# Reading a nanobody interface with a bacterial Mrr domain protein

The target is a bacterial type IV restriction endonuclease Mrr domain-containing protein, possibly a single domain of it: MKYGELNLGQIEAIVNRIGGMDGVQRFLSGELILKEIEYEWQVFKTIKLGTGLKTADDFRKSLKDNGFSIGDWANDILGKSQFTVATKETKIDLVVISVAELGFKNGATREQIYTRAKERGLDLCPAEVGPQLRLQYKDQPNGEVLIVAMEPISGSDGVLRLFSVLRRDSDMWLCSYYGGPDDVWYSDDRFVFSRRK

The starting binder is a 118-residue nanobody (VHH): QVQLVESGGGLVQPGGSLRLSCAASGFTFSSYAMTWVRQAPGKGPEWIAVILRKGITYRTDSTKGRFTISRDNAKNTLYLQMTSLKPEDTALYYCAKNEGNGGDTVYRGPGTQVTVSS

Predicted structure:
């Protein structure tokens, strides 16, 4: 018995989803086929990486010169060795999706969010997306908060963090959020992923 | 609008204890992490501790475990229990609202003065 781990309840559920015994006959005959769901993501924004800003101080100066604010912990993780910058100019297509849109109506951990997004054709962003998105996203609506779906960076206090970009009235910020494994993100939290080519 | 009002500061002898309170209004308190920061005269701000939405805490090593952050979501109140106070703890103590759960802070209260002196 090749599939002895299946129980009768699971078999019945599968049969019901394909239309009962008529569906079974149509599937076995080839009249009914299974296809994986293919997700088509609308690009939220395309931004450039590797723009000639190479050091944390380059980003700090550019952010300040453009009138953007930097949170203290965002500023800290900009200086960490885990923050890396693309060596050549490249473009990245970004997608914004809420935790609820990934199917987590009661919230989810970061691992659940990242795993589900990867299953649906999205990839993590390089950490450079944090400051680059802030620099290149000048029409952000008041009150919007976007969390960059990146590998977390450990701050000087040992706490794992993710970049975020947010707007409060006239102030536009590069900030950070707690990115530890035990945090549960709310269903309306919105993440930025890279669209897979 | 976000409002944060600290209280409970004052003059205390070395070795003494204080409990600071921060009354919060204008937002759903239980949805946000909260932070204590202090600023001594002539120094920059020093982060003390954060409490996340579900009660997980992180604190600075510089206070060597003498300060405990807590929250009461039913009362919309943040607390800092300070023990074994030292003259170097003399500072203006601020309550701050984090963005989301552990993000940076963009809203702070006016602060409450703690003075540790013989």
């Amino acid at each position: 018995m090749k599939y002895g781990e299946l129980n009768l309840g699971q078999i019945e559920a599968i049969v019901n989803r394909i239309g009962g015994m008529d569906g079974v006959q149509r599937f076995l005959s080839g009249e009914l086929i299974l296809k994986e769901i293919e997700y088509e993501w609308q690009v939220f924004k395309t931004i450039k990486l590797g723009t000639g800003l190479k050091t944390a101080d380059d980003f700090r100066k550019s952010l300040k010169d453009n009138g953007f604010s930097i949170g203290d912990w965002a500023n800290d993780i900009l200086g960490k060795s885990q923050f890396t910058v693309a060596t050549k100019e490249t473009k990245i297509d970004l997608v914004v999706i809420s935790v609820a849109e990934l199917g987590f109506k009661n919230g989810a951990t970061r691992e659940q969010i990242y795993t589900r997004a990867k299953e649906r054709g999205l990839d993590l962003c390089p950490a450079e997306v944090g400051p680059q998105l802030r620099l290149q996203y000048k029409d952000q609506p008041n009150g919007e908060v976007l969390i960059v779906a990146m590998e977390p960076i450990s701050g000087s206090d040992g706490v794992l963090r993710l970049f975020s970009v947010l707007r409060r009235d006239s102030d536009m910020w590069l900030c950070s959020y707690y990115g530890g494994p035990d945090d549960v993100w709310y269903s309306d939290d919105r993440f930025v992923f890279s669209r897979r080519k | 609008q976000v409002q944060l009002v600290e209280s409970g500061g004052g003059l205390v002898q070395p070795g003494g204890s204080l409990r600071l309170s921060c009354a919060a209004s204008g937002f759903t308190f239980s949805s946000y992490a909260m932070t204590w920061v202090r600023q001594a005269p002539g120094k920059g701000p020093e982060w003390i501790a954060v409490i996340l939405r579900k009660g997980i805490t992180y604190r600075t090593d510089s206070t060597k475990g003498r300060f405990t952050i807590s929250r009461d979501n039913a009362k919309n109140t943040l607390y800092l229990q300070m023990t074994s106070l030292k003259p170097e703890d003399t500072a203006l103590y601020y309550c701050a609202k984090n963005e989301g759960n552990g993000g940076d802070t963009v809203y702070r209260g006016p602060g409450t003065q703690v003075t540790v002196s013989s």

Residues are numbered sequentially along each chain, not by an antibody scheme. All structures and effects on binding here are a prediction model's estimates, and none has been measured.

The site is built around target strands carrying V159, R161, L166, R168 and C175 through Y178. Beside them lie a helical stretch, D72 to A74, and an aspartate-rich loop running from D182 to D189.

The starting nanobody uses CDR2 to meet that loop and the target's V159 and Y178, while CDR3 reaches the strands, the helix and D183. Each round makes one mutation in the parent, meaning the best design so far.

## The strands and the neighboring loop

Round 1. Following V106E, the binder is predicted to bind the target more tightly. In CDR3, V106 rests against the target's W173, whereas glutamate lies along the target's R168 and forms a salt bridge with it. That arginine already pairs with binder E99, and its broad guanidinium group can serve more than one carboxylate.

Elsewhere, binder Y58 gains a hydrogen bond to target D183, and binder D104 loses its contacts with target C175 and S176. The new charge pair is the likeliest source of the gain. V106E becomes the parent.

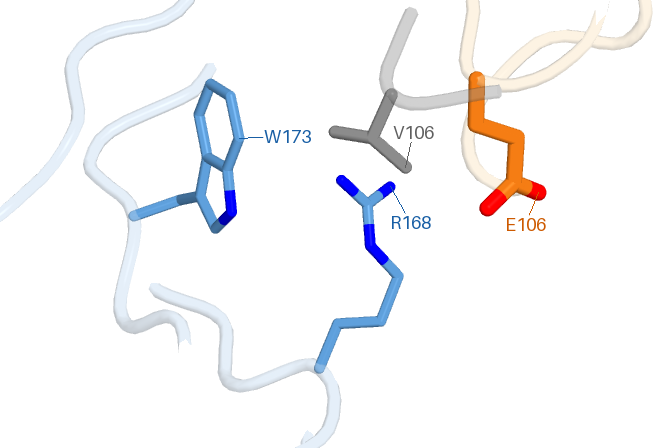
V106E beside target R168 and W173, with the old side chain gray, the new one orange and target residues blue. These views use one predicted model apiece and draw its polar contacts as dashes; some don't hold up in repeat predictions, and the text doesn't count them.

Round 2. If R53G is made, the binder is expected to bind far worse. In the parent, R53 of CDR2 leans on the target's Y186 and forms a salt bridge with D189. Glycine can supply neither the packing nor the charge, and the model finds no reliable placement for the variant. R53 stays.

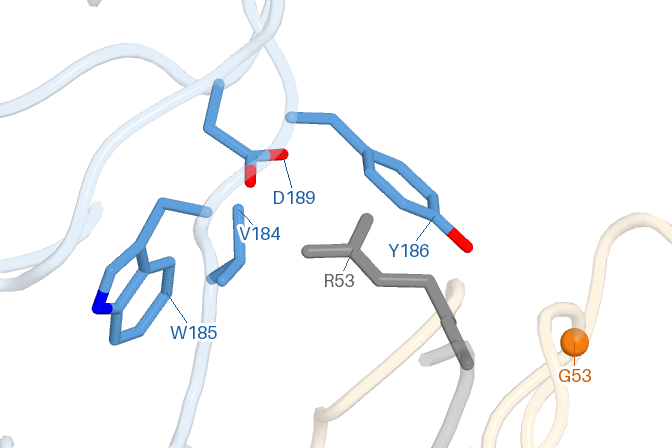
R53G with target loop residues V184, W185, Y186 and D189.

Round 3. Per the model, N101G probably impairs recognition of the target severely. N101 in CDR3 sits against the target's Y177, and glycine exchanges that packing for a backbone hydrogen bond to the same residue. Binder E99 and D104 gain contact with target C175, but binder S30 loses its backbone hydrogen bond to target Y186. Lost packing and a floppier loop may outweigh the additions, and the mutation is dropped.

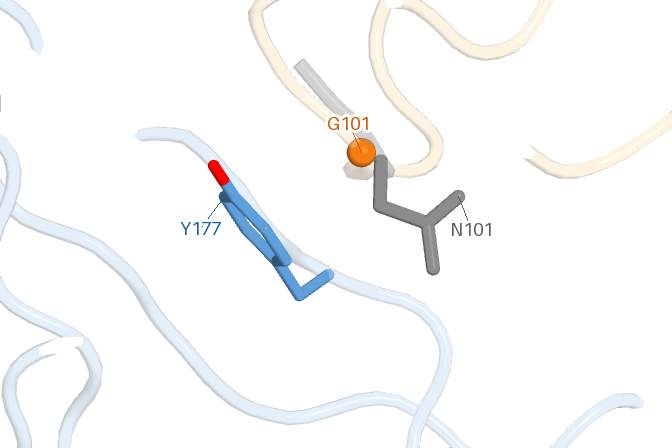
N101G next to target Y177.

Round 4. In simulations of the complex, the G103F variant is predicted to bind more favorably than the parent. G103 in CDR3 makes a main-chain hydrogen bond with the target's S176. Phenylalanine gives this up and settles against target W73, V159 and R161. An indole, a branched aliphatic group and an arginine's long side chain make good neighbors for an aromatic ring, so covering this patch plausibly explains the improvement.

Contacts around target Y178 also shift: it gains hydrogen bonds with binder Y58 and the N101 backbone, and loses contact with binder V50. The parent is now V106E+G103F.

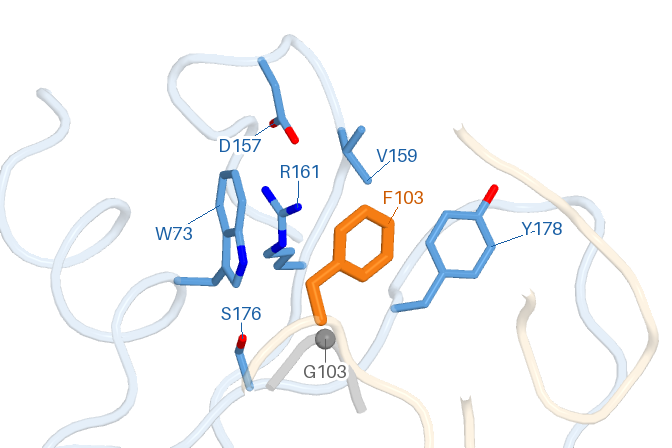
G103F among target W73, V159, R161, S176 and Y178.

Round 5. Following G102D, the binder is predicted to bind much less tightly. G102 in CDR3 only grazes the target's S176, Y177 and Y178, yet with aspartate there the model cannot settle on a bound arrangement. Glycine may let the loop lie close to this strand, or adopt a backbone shape that other residues resist. The parent keeps G102.

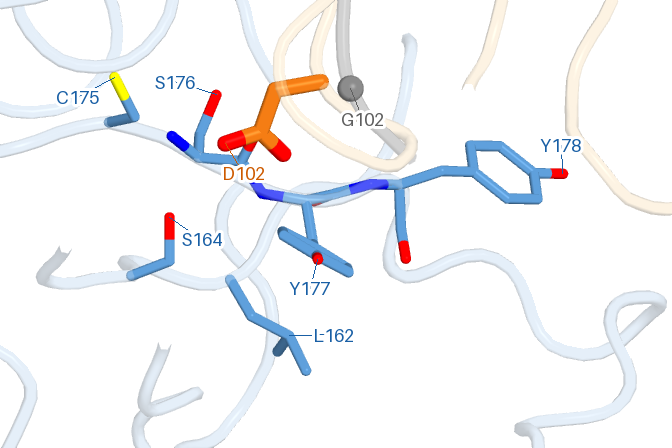
G102D laid onto the earlier design's pose, near target S164 and C175 through Y178.

## Around the target's tyrosines and R168

Round 6. If Y58H is made, the binder is expected to bind better. Y58 in CDR2 presses on the target's V159 and Y178 and hydrogen-bonds to the latter, while the smaller histidine hardly reaches either. Binder F103 now contacts target Y178, and binder E99 loses touch with target C175.

The direct contacts do not explain the gain, though a smaller residue may give F103 room to sit better. The parent becomes V106E+G103F+Y58H.

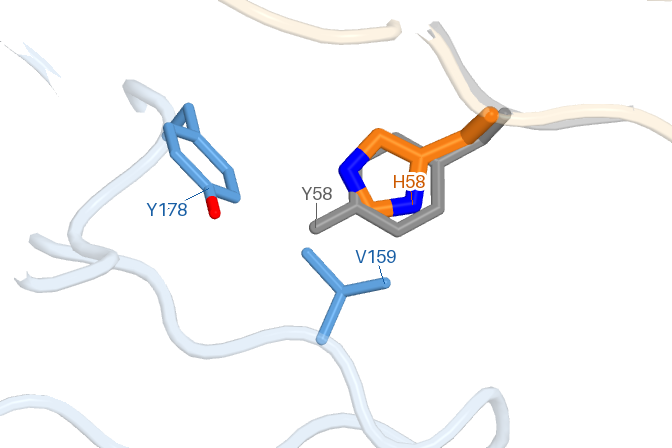
Y58H beside target V159 and Y178.

Round 7. Per the model, S31W probably leaves recognition of the target about as it is. S31 in CDR1 just brushes the target's Y186, and tryptophan makes fuller contact with it. An added aromatic contact need not bring a net benefit, perhaps because holding a bulky side chain in place has its own cost. The mutation is not carried forward.

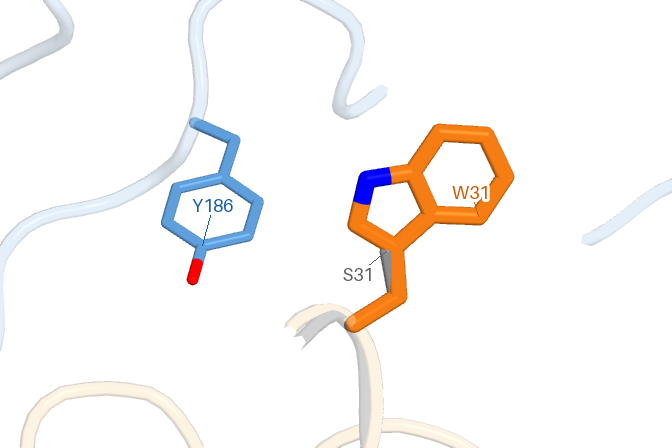
S31W next to target Y186.

Round 8. In simulations of the complex, the G100S variant is computed to bind far less favorably than the parent. G100 in CDR3 has only glancing contact with the target's Y177, whereas serine both rests on it and hydrogen-bonds to it. Binder W47 also reaches target W73, and binder D104 regains hydrogen bonds to target S176.

However, the backbone hydrogen bonds from binder S30 to target Y186 and from binder N101 to target Y178 disappear. This suggests that fitting a side chain here unsettles the binder's seating. G100 is retained.

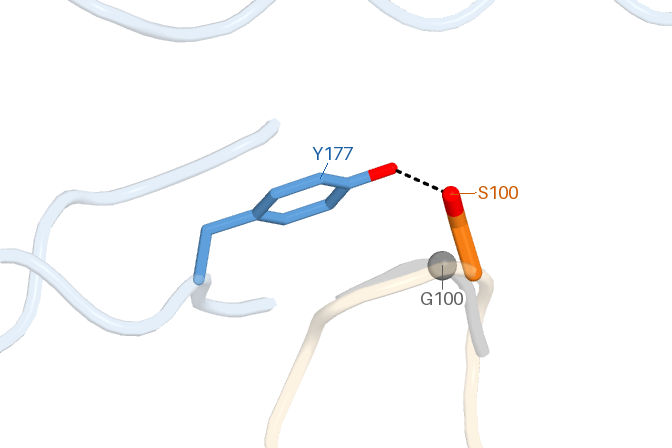
G100S next to target Y177.

Round 9. Following E106Y, the binder is predicted to hold the target much less tightly. Tyrosine still lies against the target's R168, but the salt bridge is gone. New contacts, including binder W47 with target W73 and binder E99 with target Y177, do not compensate. Since glutamate outranks both valine and tyrosine, negative charge appears to matter more here than hydrophobic surface. E106 stays.

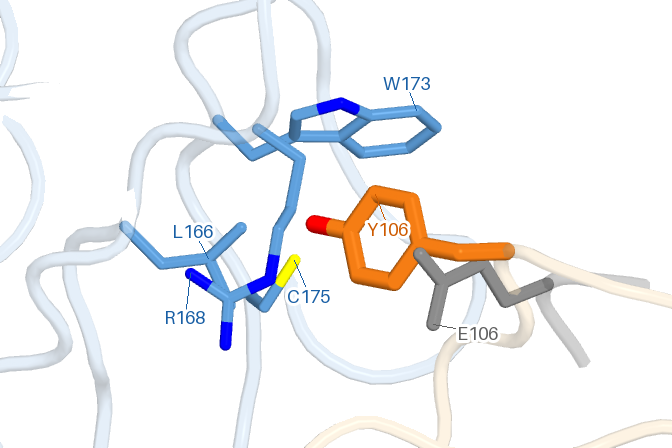
E106Y with target L166, R168, W173 and C175.

## CDR2 and CDR3 along the stretch from S176 to D189

Round 10. If R53T is made, the binder is expected to bind far worse. The parent's arginine engages target Y186 and D189, while the threonine variant yields no trustworthy complex. Threonine is short and neutral, so a polar side chain alone seems unable to replace arginine's reach and charge. The parent is unchanged.

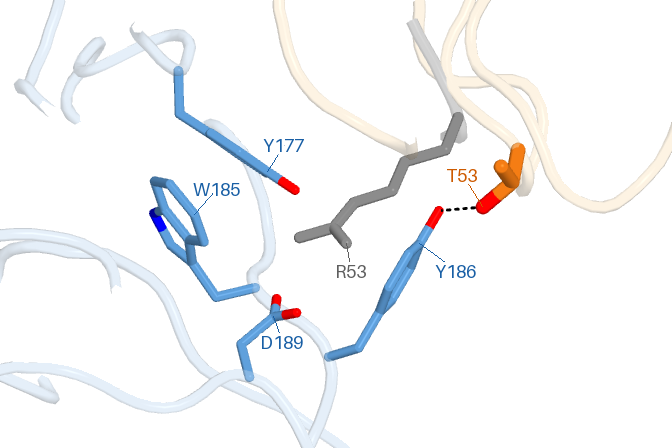
R53T with target Y177, W185, Y186 and D189.

Round 11. Per the model, G102L probably weakens recognition of the target greatly. Where glycine skims target S176 through Y178, leucine leaves the binder without a convincing docked position. A hydrophobic residue thus fares poorly, as the acidic one does, which points toward size or backbone geometry as the problem. The mutation is set aside.

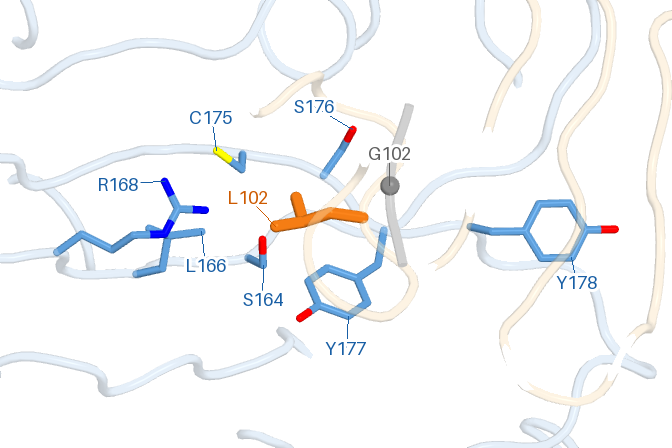
G102L near target S164, L166, R168 and C175 through Y178.

Round 12. In simulations of the complex, the R53G variant, now made from the current parent, is again predicted to bind far less favorably. The side chain that meets target Y186 and D189 is removed, and the binding geometry is once more uncertain. The G103F and Y58H mutations acquired since round 2 apparently do not make this arginine dispensable, and it stays.

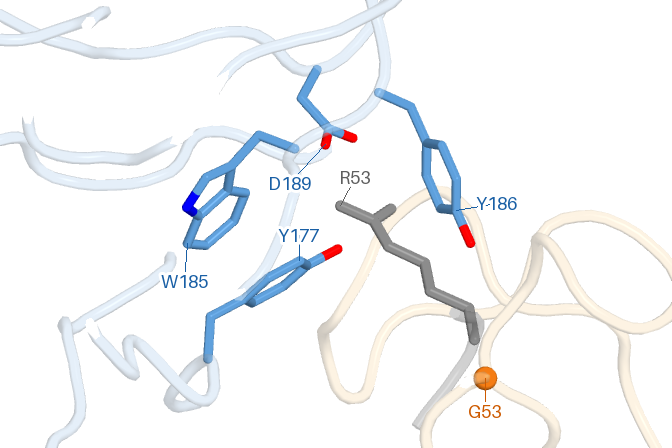
R53G with target Y177, W185, Y186 and D189.

Round 13. Following L52Y, the binder is predicted to bind much less tightly. L52 in CDR2 nestles against the target's Y178, and the tyrosine variant cannot be placed with confidence. Aromatic rings can stack well, but tyrosine is longer and more rigid than leucine and may not fit the available space. L52 is kept.

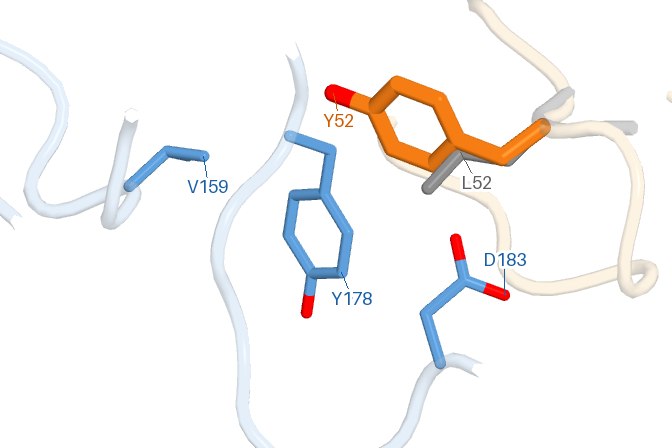
L52Y laid onto the earlier design's pose, with target V159, Y178 and D183.

Round 14. If R53W is made, the binder is expected to bind far worse. Tryptophan could in principle replace arginine's packing against target Y186, but it has no charge to offer D189, and no dependable complex emerges. With tiny, polar and bulky neutral replacements all faring badly, the combination of length and positive charge looks important. The parent stands.

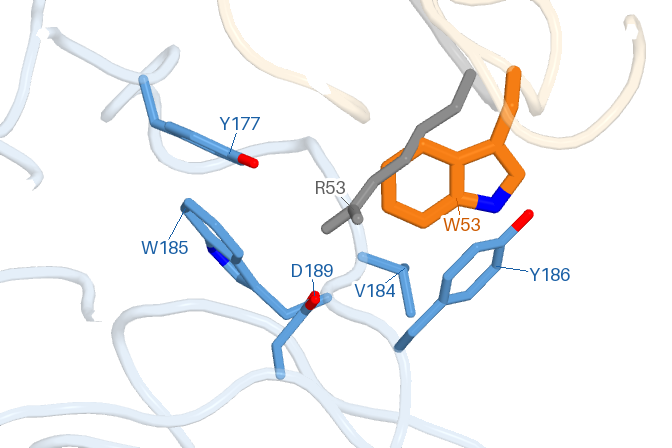
R53W among target Y177, V184, W185, Y186 and D189.

Round 15. Per the model, G102T probably impairs recognition of the target severely. Threonine makes real contact with target S176 and Y177, which glycine only skims. Meanwhile, binder K54 loses target V184, and the packing of binder D104 moves from target D72 to W73. These shifts fit the idea that a side chain at 102 is accommodated only by disturbing other parts of the interface. Glycine remains.

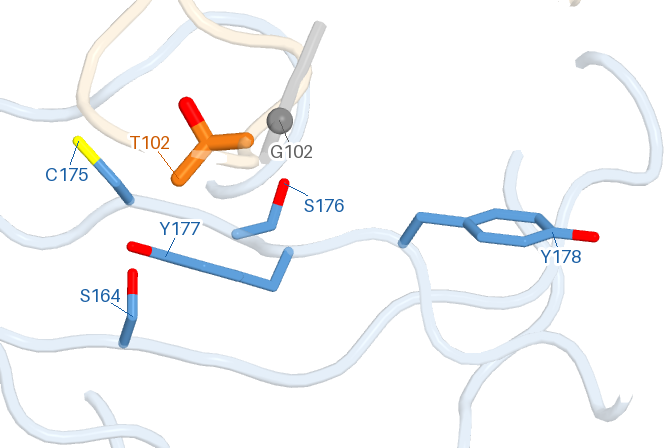
G102T beside target S164 and C175 through Y178.

Round 16. In simulations of the complex, the G100I variant is computed to bind much less favorably than the parent. Despite its bulk, isoleucine scarcely meets target Y177, much like glycine. As with serine, binder W47 gains contact with target W73 while binder S30 loses its backbone hydrogen bond to target Y186. The same shift from two dissimilar side chains suggests that the loop depends on glycine's small size or flexibility. The mutation is dropped.

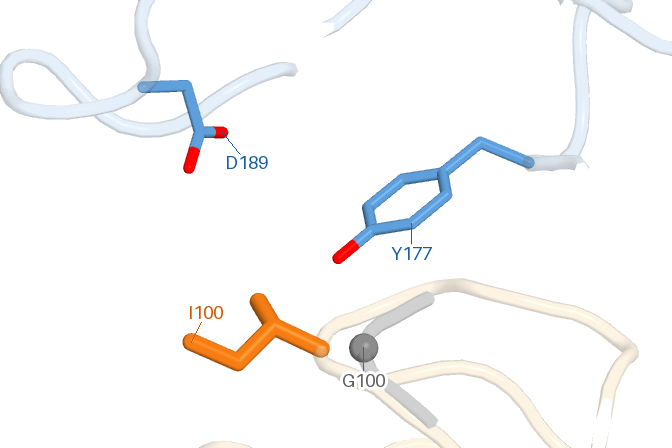
G100I with target Y177 and D189.

Round 17. Following N101G in the current parent, the binder is predicted to bind far less tightly. Here N101 rests on target Y177, shares a main-chain hydrogen bond with Y178 and hydrogen-bonds to D183. Unlike in round 3, the glycine variant has no well-defined bound position. Asparagine probably helps tie CDR3 to both the strand and the loop, and it is retained.

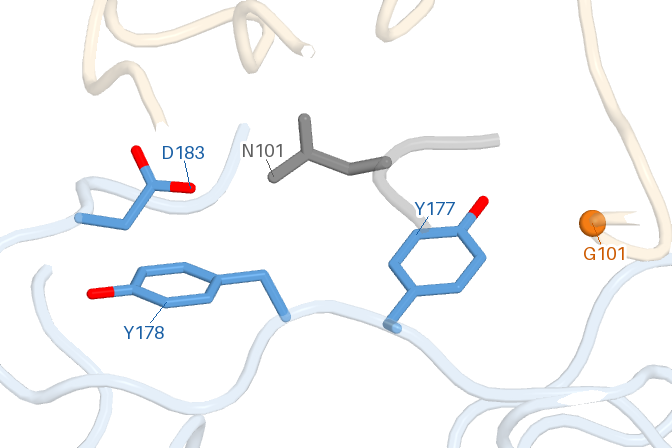
N101G laid onto the earlier design's pose, with target Y177, Y178 and D183.

Round 18. If K54V is made, the binder is expected to bind far worse. K54 in CDR2 spans the target's V184 and Y186, whereas the shorter valine reaches only Y186. Lost packing may be part of the cost. So may the loss of positive charge near an acidic loop, although the lysine makes no modelled salt bridge. K54 stays.

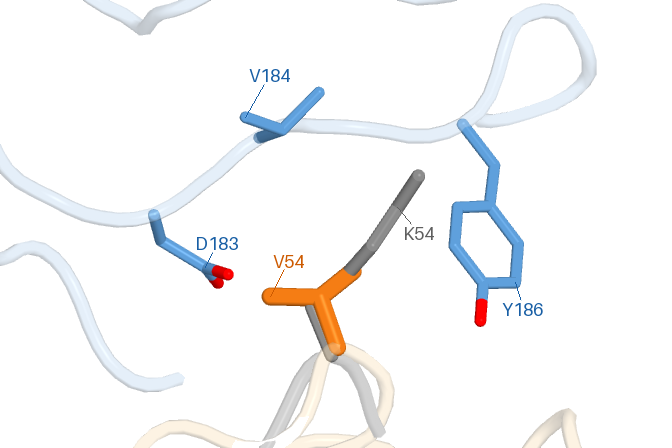
K54V beside target D183, V184 and Y186.

## The whole interface

The top-ranked design is V106E+G103F+Y58H. It is predicted to bind far better than the starting nanobody, and the model is confident in its interface.

Its sequence is: QVQLVESGGGLVQPGGSLRLSCAASGFTFSSYAMTWVRQAPGKGPEWIAVILRKGITHRTDSTKGRFTISRDNAKNTLYLQMTSLKPEDTALYYCAKNEGNGFDTEYRGPGTQVTVSS

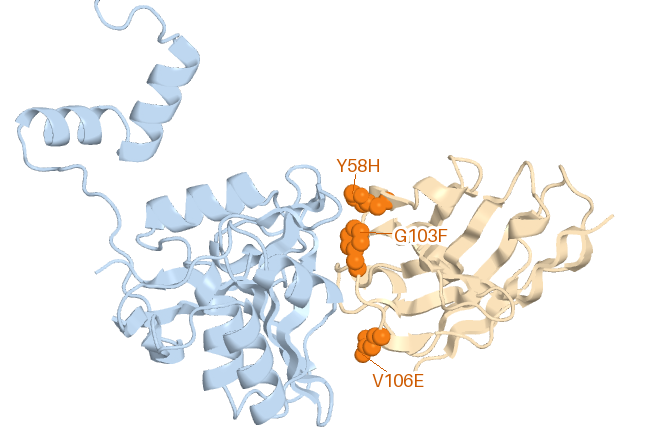
The final complex, with the target pale blue, the binder pale orange and the side chains that differ from the start as orange spheres.

In CDR2, the predictions favor long, positively charged side chains facing the target's acidic loop: R53 for Y186 and D189, and K54 for V184 and Y186. Near target Y178 they favor moderate size, with leucine over tyrosine at binder position 52 and histidine over tyrosine at 58.

In CDR3, they favor an aromatic ring at 103 to cover target W73, V159, R161 and Y178, and a carboxylate at 106 to pair with target R168. Asparagine at 101 links target Y177, Y178 and D183. Binder S30, I56, E99 and D104 also carry modelled contacts, but their side-chain preferences are untested.

The predictions argue against removing the charges at binder positions 53, 54 and 106, stripping the side chain from 101, or replacing the glycines at 100 and 102. Those glycines make little contact, yet every replacement tried ranks far lower, even when it touches more of the target. Extra bulk at 31 brings no predicted benefit, so weigh any new contact against what it may cost the rest of the interface.